Biochemist: Which surface does this nanobody cover on its target, a FeoA domain protein from Lachnospiraceae?

The target sequence is: MAYVPLCQLREGQYGIIRSITCSKEEKPYKQAILQRFLDLGFCEETPIQCINTGIFHNPHAYKIRGSVLAIRNEDAAFILVEPLAENCKL

The starting binder is: QWQLVESGGGLVQAGGSLRLSCTASGFTVSTNLMGWYRQTAGNEREWVAFINTDGGTTYADSVKGRFTISRDNAKNTVYLQMNSLKPEDTAVYYCAAFDTSRRRRRGGYRIYWGQGTPVTVSS

Co-folded model of the target and the binder:
């Protein structure tokens, strides 16, 4: 089992969300952003796909629960995923 | 209470090596996801490496082939061996532990940080 941050998924690659981590030491703004992702359904066992890494490679676009979202790498670094093989399709 | 103490940072010339240590107390490193992050001034923390409970390791692309995360269970310590250092590796390095023993209904694992150990790589 290998965990990586969400921003490490390659373009087209799927992962399974395992955790969104937050520390009490994080700024309130950051805690609120991570909580919003939880409320949007970034919960354990949810599949997520990196759709596009863009020209500047930050943010990346992701598909989750039928929606497409852009997530800054600075926030995605705190979303833990179990990456699936790069040729795996869900 | 969970505590993490990093050591081993310092000043080193480009191309050099450093080994960072992170000693844990209050929990066992082998039963939790452990990792290293780093932070430069004015930026948020950047992921560097994970070591999983089964010993599997993952690395950021920017450090792959140069950095190695490992652990010594008898010493309850995680290491980051940093080789072929570059000026862009200059940062404060933080050890992180993810509390996998508790699952929050709507949240994830709680993360615990060490105090950080500064690394400066001169050109």
């Amino acid at each position: 089992m290998a965990y990586v941050p969400l921003c490490q998924l390659r373009e087209g690659q799927y992962g399974i969300i395992r955790s969104i981590t937050c520390s009490k030491e994080e700024k309130p703004y950051k805690q609120a952003i991570l909580q919003r992702f939880l409320d949007l359904g970034f919960c354990e066992e949810t599949p997520i796909q990196c759709i596009n890494t863009g020209i500047f490679h930050n943010p990346h676009a992701y598909k989750i629960r039928g929606s497409v979202l852009a997530i800054r790498n600075e926030d995605a670094a705190f979303i833990l995923v179990e990456p699936l093989a790069e040729n795996c399709k869900l | 209470q969970w505590q993490l103490v990093e050591s081993g940072g310092g000043l080193v010339q480009a191309g050099g090596s450093l080994r960072l240590s992170c000693t844990a107390s209050g929990f066992t490193v082998s039963t939790n996801l452990m990792g290293w992050y780093r932070q430069t001034a004015g930026n948020e923390r950047e992921w560097v490496a994970f070591i999983n409970t089964d010993g599997g390791t993952t690395y950021a692309d920017s450090v792959k082939g140069r950095f190695t995360i490992s652990r010594d269970n008898a010493k309850n310590t995680v290491y980051l061996q940093m080789n072929s250092l570059k000026p862009e590796d200059t940062a404060v390095y933080y050890c992180a532990a993810f509390d996998t023993s508790r699952r929050r209904r709507r949240g994830g694992y709680r993360i615990y940080w060490g105090q950080g150990t500064p690394v400066t790589v001169s050109s």

Structural biologist: It covers the N-terminal loop and neighbouring strands and helices. CDR2 lies over target M1 to P5, CDR3 follows target S19 to K24, and the framework meets the helix bearing target A77 and F78. Numbering is sequential along each chain, with no antibody scheme. Every structure and outcome here is computed rather than measured.

Biochemist: Starting with that binder as the working design, tell me if G to S at position 108 compromises binding.

Structural biologist: No, predicted binding is intact and about level. Either residue at this CDR3 position only grazes target S19 and I20. The working design keeps its glycine.

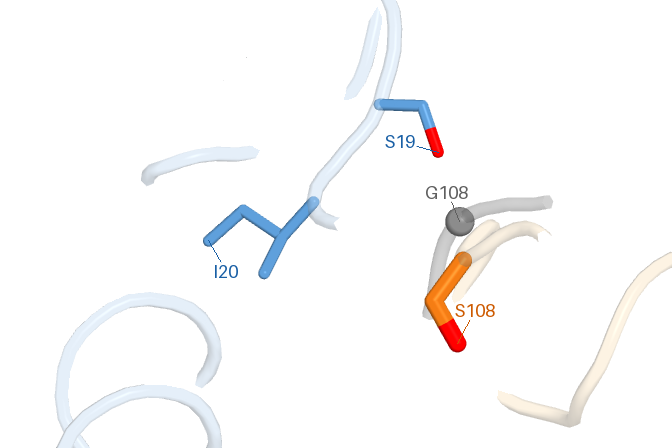
G to S at position 108 beside target S19 and I20, with the old side chain gray, the new one orange and target residues blue. In every panel, a dashed line is a polar contact in that particular model; the text goes by what most predictions agree on, which may be fewer bonds.

Biochemist: Which direction does binding move with I to Y at position 111?

Structural biologist: Sharply downward, in the prediction. In CDR3, I111 rests against target T21, C22 and S23, whereas the candidate has no reliable placement. The aromatic ring may be too bulky there.

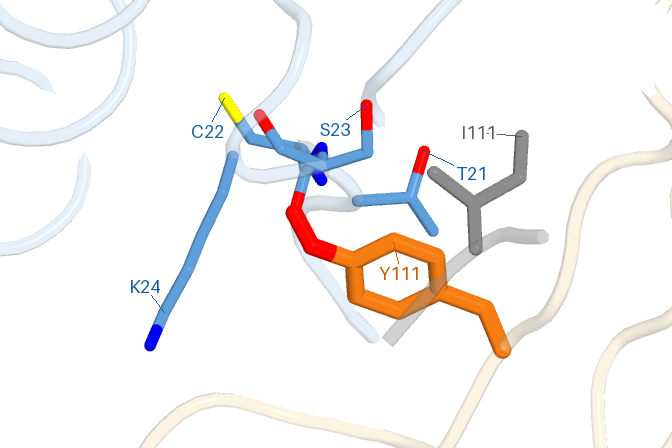
I to Y at position 111, with target T21 to K24.

Biochemist: Is T to M at position 58 harmful or helpful?

Structural biologist: Very harmful, as modelled. T58 in CDR2 sits against target V4, and with methionine no dependable complex emerges. Perhaps the longer side chain cannot fit beside that loop.

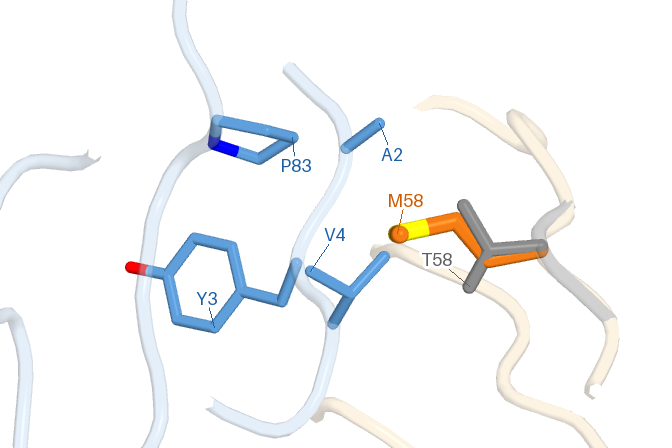
T to M at position 58, overlaid on the earlier pose near target A2, Y3 and V4.

Biochemist: Does T to N at position 58, with Y to T at position 109, compromise recognition of the target?

Structural biologist: No, predicted recognition improves, and this becomes the working design. Binder N58 still touches target V4. In CDR3, Y109 hydrogen-bonds to target Y3 and S19 and leans on L80. T109 instead bonds to target S19, rests on T21 and pairs backbone to backbone with I20 and C22. Threonine favors extended strands, which may encourage this pairing, though neither mutation is tested alone.

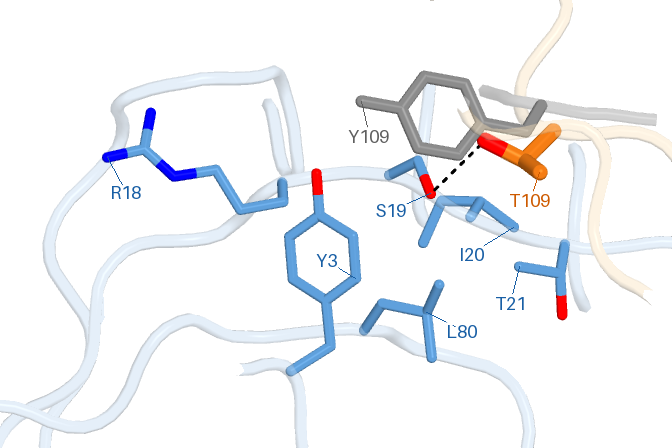
Y to T at position 109, with target Y3, R18 to T21 and L80.

Biochemist: Is combining F to R at position 98, T to S at position 100 and T to D at position 109 an upgrade?

Structural biologist: No, it's a large predicted downgrade. R98 trades packing against target T21 and L80 for hydrogen bonds to S19 and T21. S100 lets go of target Y3, and D109 keeps its hydrogen bonds but loses packing on target T21. The binder shifts, and its L33, R110 and I111 also lose contacts. Polar bonds seem a poor substitute for that packing.

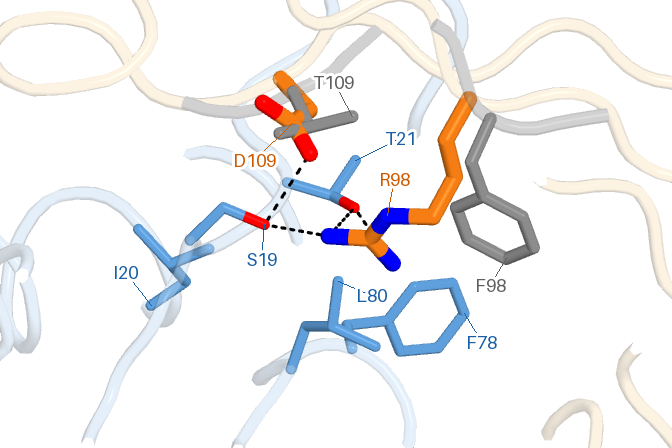
T to D at position 109 and F to R at position 98, with target S19 to T21 and L80.

Biochemist: Suppose I say F to V at position 50, with R to H at position 105, would impair recognition. True?

Structural biologist: True, severely so in the prediction, which finds no convincing pose. F50 in CDR2 covers target Y3, V4, P5 and L80, while R105 merely brushes target L38. Valine probably leaves that hydrophobic patch underfilled, but the effects aren't separated.

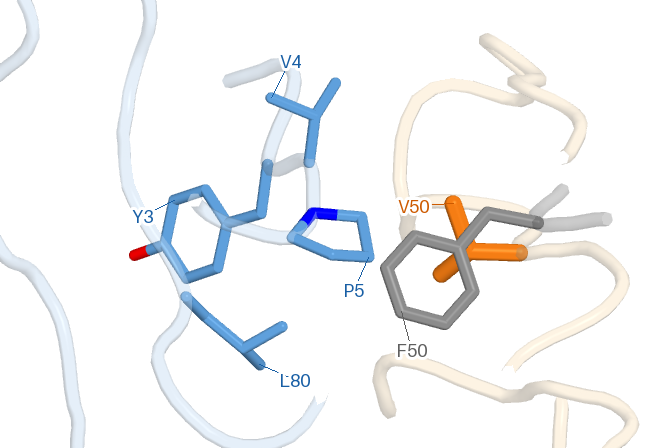
F to V at position 50, with target Y3, V4, P5 and L80.

Biochemist: Tell me if Y to F at position 59, with R to P at position 106, compromises binding.

Structural biologist: No, computed binding is about the same. Either ring at 59 skims target Q8, and proline gives up only a glancing contact with target L38. Both positions look peripheral, and the working design stays unchanged.

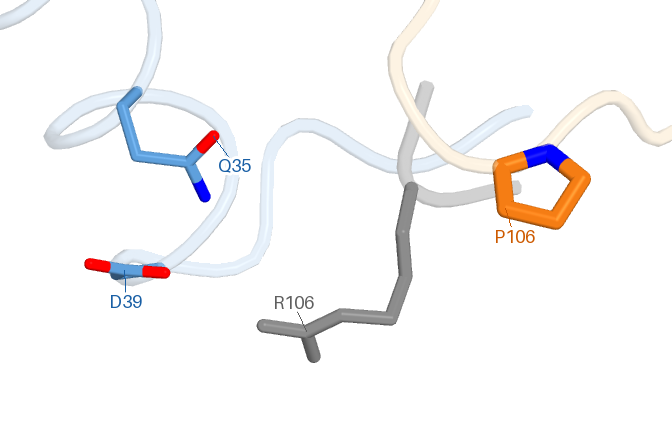
R to P at position 106, with target Q35 and D39.

Biochemist: Which way does binding move with F to Y at position 98, R to V at position 103 and T to W at position 109?

Structural biologist: Far downward, as predicted, with no trustworthy pose. In the working design, F98 contacts target T21 and L80, R103 bonds to target Y3 and E44, and T109 pairs with the target strand. Valine cannot make the salt bridge to E44, and the larger rings may crowd the strand.

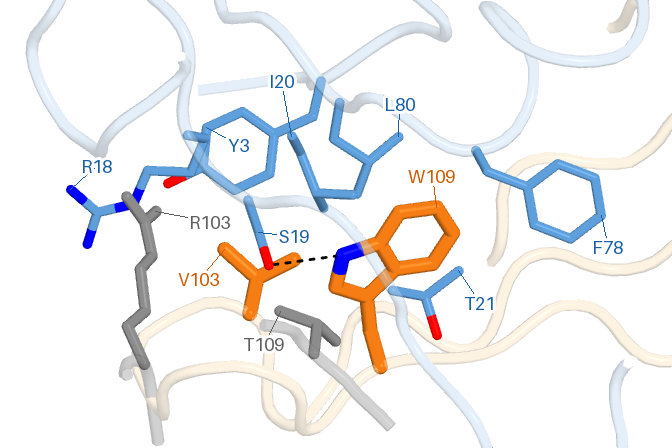
T to W at position 109 and R to V at position 103, with target Y3 and R18 to T21.

Biochemist: Is N to V at position 52 harmful or helpful?

Structural biologist: Very harmful, according to the prediction. N52 in CDR2 lies against target A2 and hydrogen-bonds to the backbone of Y3. Valine's side chain cannot form that bond, which may explain why the candidate has no reliable pose.

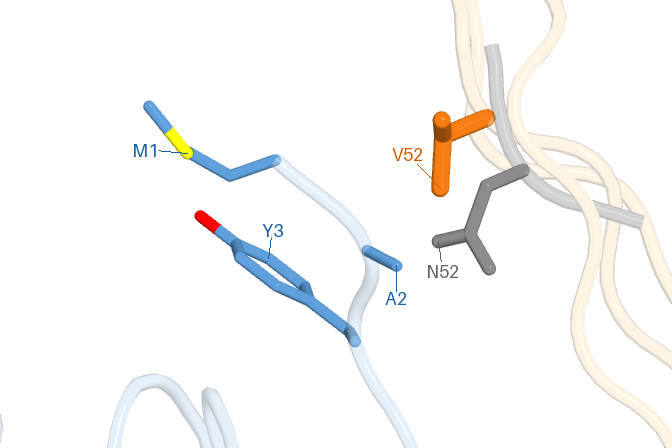
N to V at position 52, with target M1, A2 and Y3.

Biochemist: Does I to L at position 111 compromise recognition?

Structural biologist: No, modelled recognition improves, so leucine joins the working design. Like isoleucine, it pairs with the backbone of target C22 and touches C22 and F78, but its other packing moves from T21 to S23. Binder W113 also gains a hydrogen bond to target E26. Branching farther from the backbone may suit this spot better.

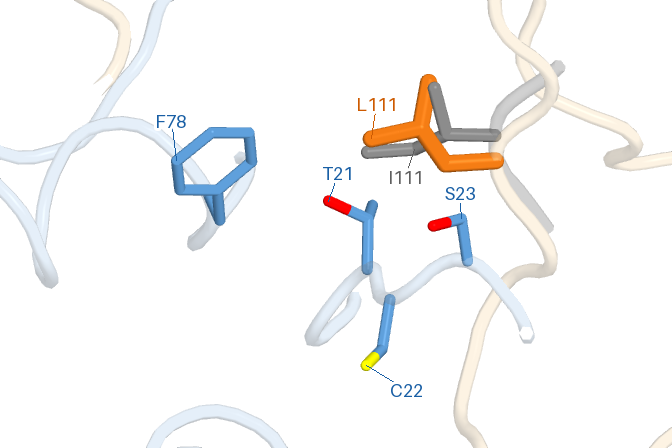
I to L at position 111, with target T21, C22, S23 and F78.

Biochemist: Is the candidate with N to Y at position 32, G to N at position 108 and R to N at position 110 an upgrade?

Structural biologist: No, it's a predicted downgrade. Position 32 makes no lasting contact either way, and N108 only grazes target S19, I20 and L38. Replacing R110 removes a like charge beside target K24 but also the packing against it, which may matter more.

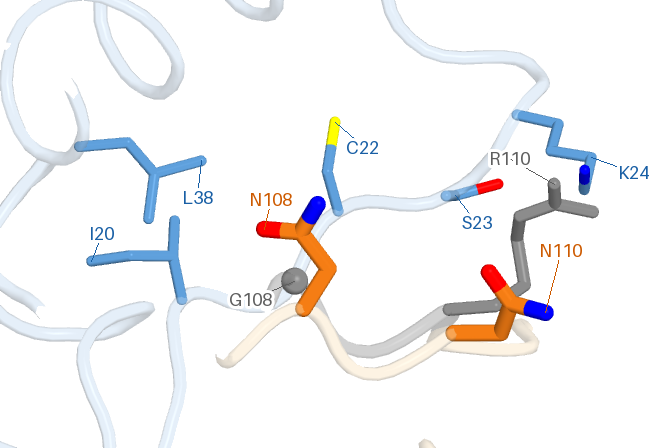
R to N at position 110 and G to N at position 108, with target I20, C22, K24 and L38.

Biochemist: T to S at position 31, R to D at position 104 and G to N at position 108 would together impair recognition. True?

Structural biologist: Not true; recognition is predicted to improve, and all three enter the working design. N108 settles against target I20, which glycine hardly reaches. Binder R103 gains a hydrogen bond to the backbone of target R18, while W113 loses its bond to target E26. Positions 31 and 104 have no stable contacts before or after. Since N108 also appears in the previous candidate, it can't simply take the credit.

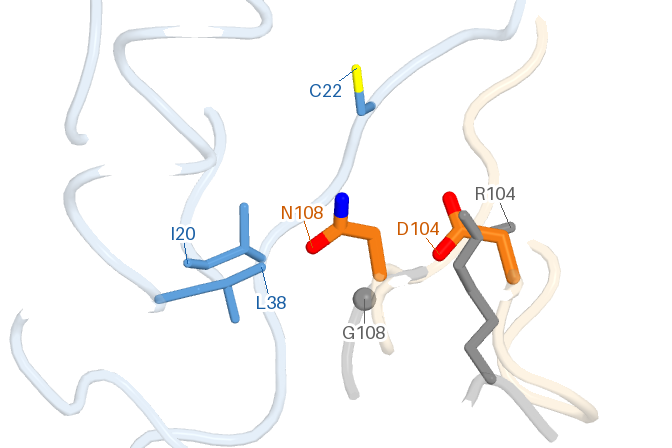
G to N at position 108 and R to D at position 104, with target I20, C22 and L38.

Biochemist: Tell me if F to P at position 98 compromises binding.

Structural biologist: Yes, predicted binding is badly compromised. Proline touches target L80 instead of T21, and binder N108 loses target I20. New contacts from binder Y59, L111 and W113 don't compensate. Losing the aromatic ring or constraining the CDR3 backbone could be responsible.

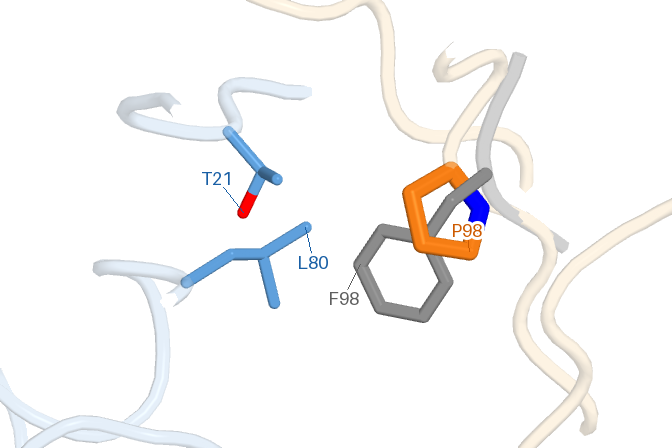
F to P at position 98, with target T21 and L80.

Biochemist: Where does binding go with F to M at position 50, N to S at position 58 and F to N at position 98?

Structural biologist: Steeply downward, as computed. M50 keeps target P5 and L80 but loses Y3 and V4, and S58 scarcely reaches target V4. N98 adds a hydrogen bond to target T21, while binder Y37 loses its bond to target A77. Thinner coverage of the N-terminal loop is a plausible cause.

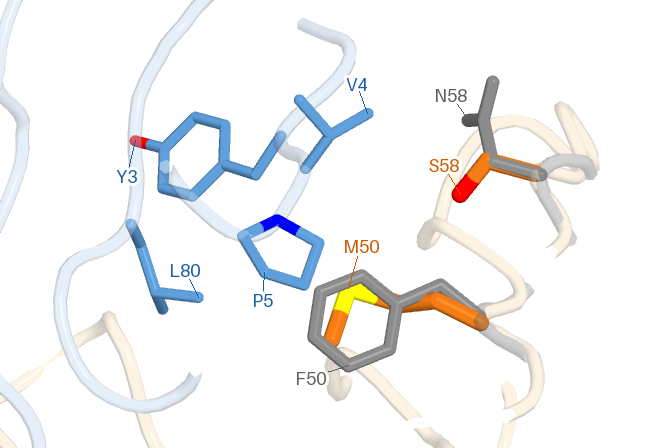
F to M at position 50 and N to S at position 58, with target Y3, V4, P5 and L80.

Biochemist: Are F to R at position 50, N to D at position 52 and L to R at position 111 harmful or helpful together?

Structural biologist: Very harmful in the model, leaving no credible pose. Charges replace F50 on the hydrophobic patch, N52 at the backbone of target Y3, and L111 against target S23 and F78. Burying them is probably costly.

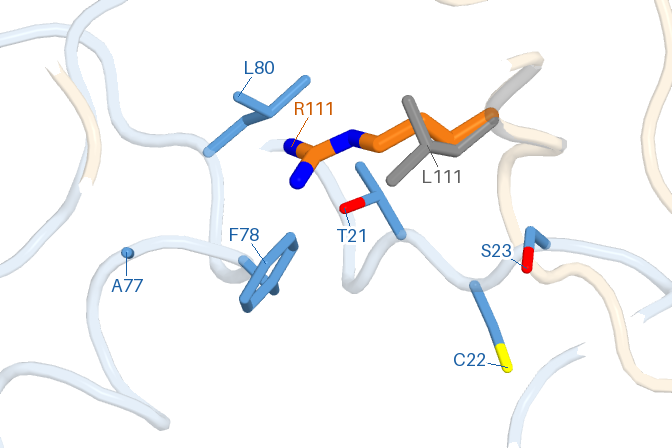
L to R at position 111, overlaid on the earlier pose near target C22, S23 and F78.

Biochemist: Do N to L at position 52, N to I at position 58 and T to W at position 100 compromise recognition?

Structural biologist: Yes, predicted recognition suffers greatly, and the placement is uncertain. The original residues rest on target A2, V4 and Y3, respectively. Leucine, like valine, cannot supply N52's hydrogen bond, and tryptophan may add crowding.

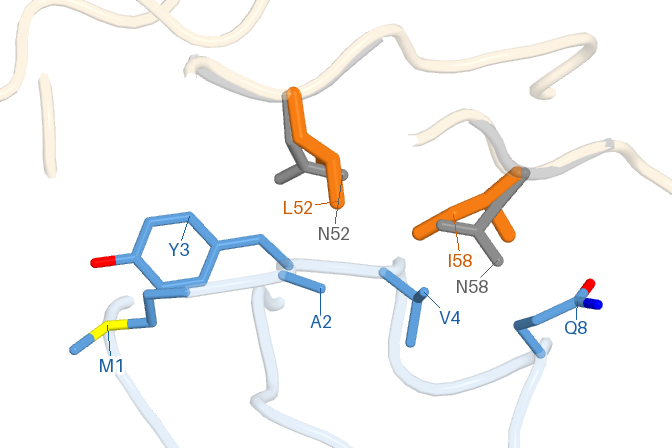
N to L at position 52 and N to I at position 58, overlaid on the earlier pose near target M1 to V4.

Biochemist: Is F to L at position 98, with R to Y at position 103, an upgrade over the working design?

Structural biologist: No, it's a major computed downgrade, without a dependable pose. F98 ordinarily meets target T21, while R103 engages target R18, S19 and E44. Losing either the ring's packing or the salt bridge could explain it.

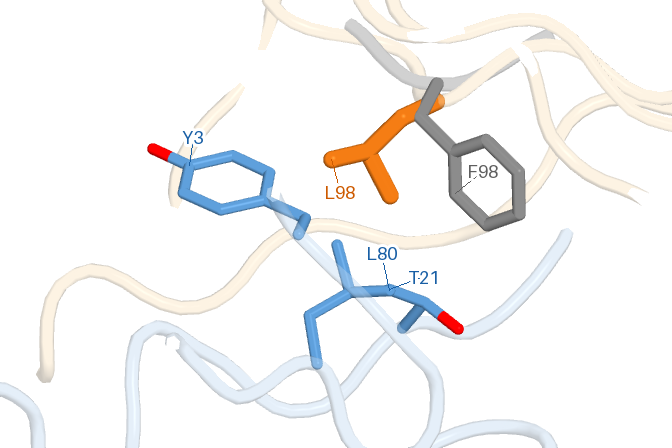
F to L at position 98, overlaid on the earlier pose near target Y3, T21 and L80.

Biochemist: R to D at position 103, with R to L at position 106, would impair recognition. True?

Structural biologist: True, the predicted loss is large. D103 gives up target R18, S19 and E44, and binder N108 loses target I20. L106 nestles against target L38 and C43, where arginine only skims the surface, yet that isn't enough. Target E44 may repel the aspartate.

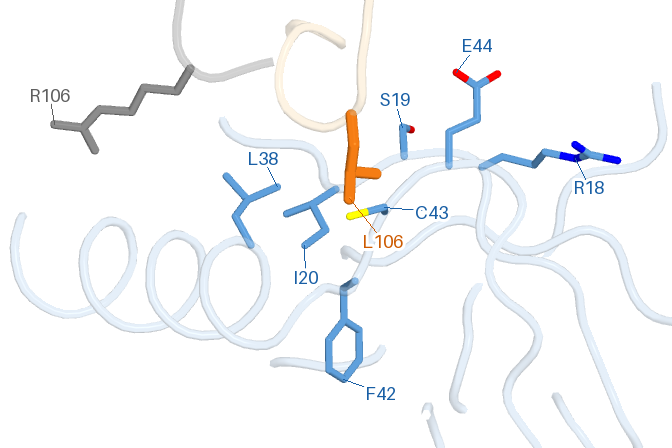
R to L at position 106 near target L38, C43 and E44, with the earlier binder overlaid on the new pose.

Biochemist: Tell me if L to G at position 33, N to V at position 52 and T to S at position 109 compromise binding.

Structural biologist: Yes, heavily, and the prediction gives no reliable complex. Glycine removes the CDR1 side chain touching target Y3 and L80, and serine trims the residue lying on target T21. Valine at 52 is already damaging alone, so it may suffice here.

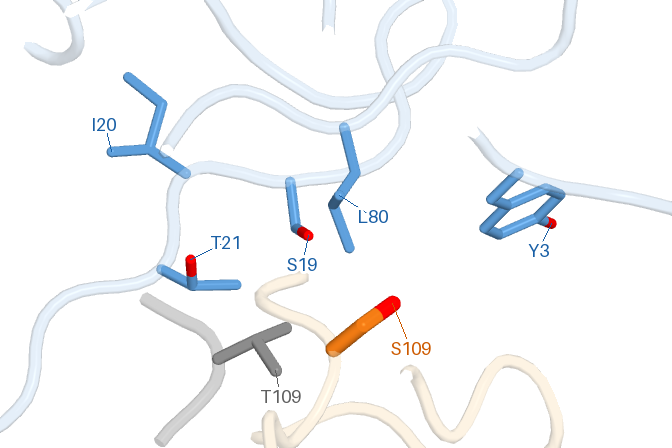
T to S at position 109, with target S19, I20 and T21.

Biochemist: Which design comes out best overall?

Structural biologist: The working design carrying S31, N58, D104, N108, T109 and L111. It is predicted to bind far better than the start, with a confidently modelled interface.

Its sequence is: QWQLVESGGGLVQAGGSLRLSCTASGFTVSSNLMGWYRQTAGNEREWVAFINTDGGTNYADSVKGRFTISRDNAKNTVYLQMNSLKPEDTAVYYCAAFDTSRRDRRGNTRLYWGQGTPVTVSS

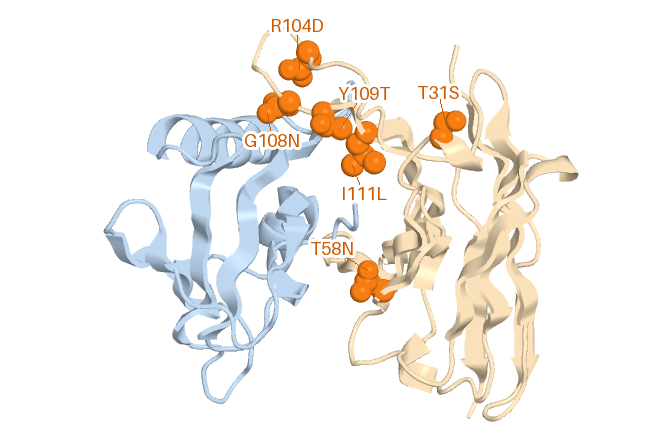
The whole final complex, with the target pale blue, the binder pale orange and side chains that differ from the start as orange spheres.

Biochemist: So what does this target want from a binder?

Structural biologist: At the target's N-terminal loop and L80, the predictions favor hydrophobic cover from binder F50 and L33, a backbone-directed hydrogen bond from N52, and a compact polar residue such as asparagine at 58.

Along target R18 to C22, they favor backbone pairing through binder T109 and L111, with phenylalanine at 98 and packing from N108 and R110 nearby. Binder R103 supplies a positive charge for target E44. The framework, never varied here, adds salt bridges from its own E44 to target K30 and R72 and from D61 to target R10, plus aromatic packing from binder Y37, W47 and W113.

The clearest things to avoid in the binder are valine at 52, methionine at 58, proline at 98 and tyrosine at 111. Less certainly, because the mutations come in combinations, the predictions also disfavor shrinking F50, replacing R103 and putting charges on the hydrophobic contacts.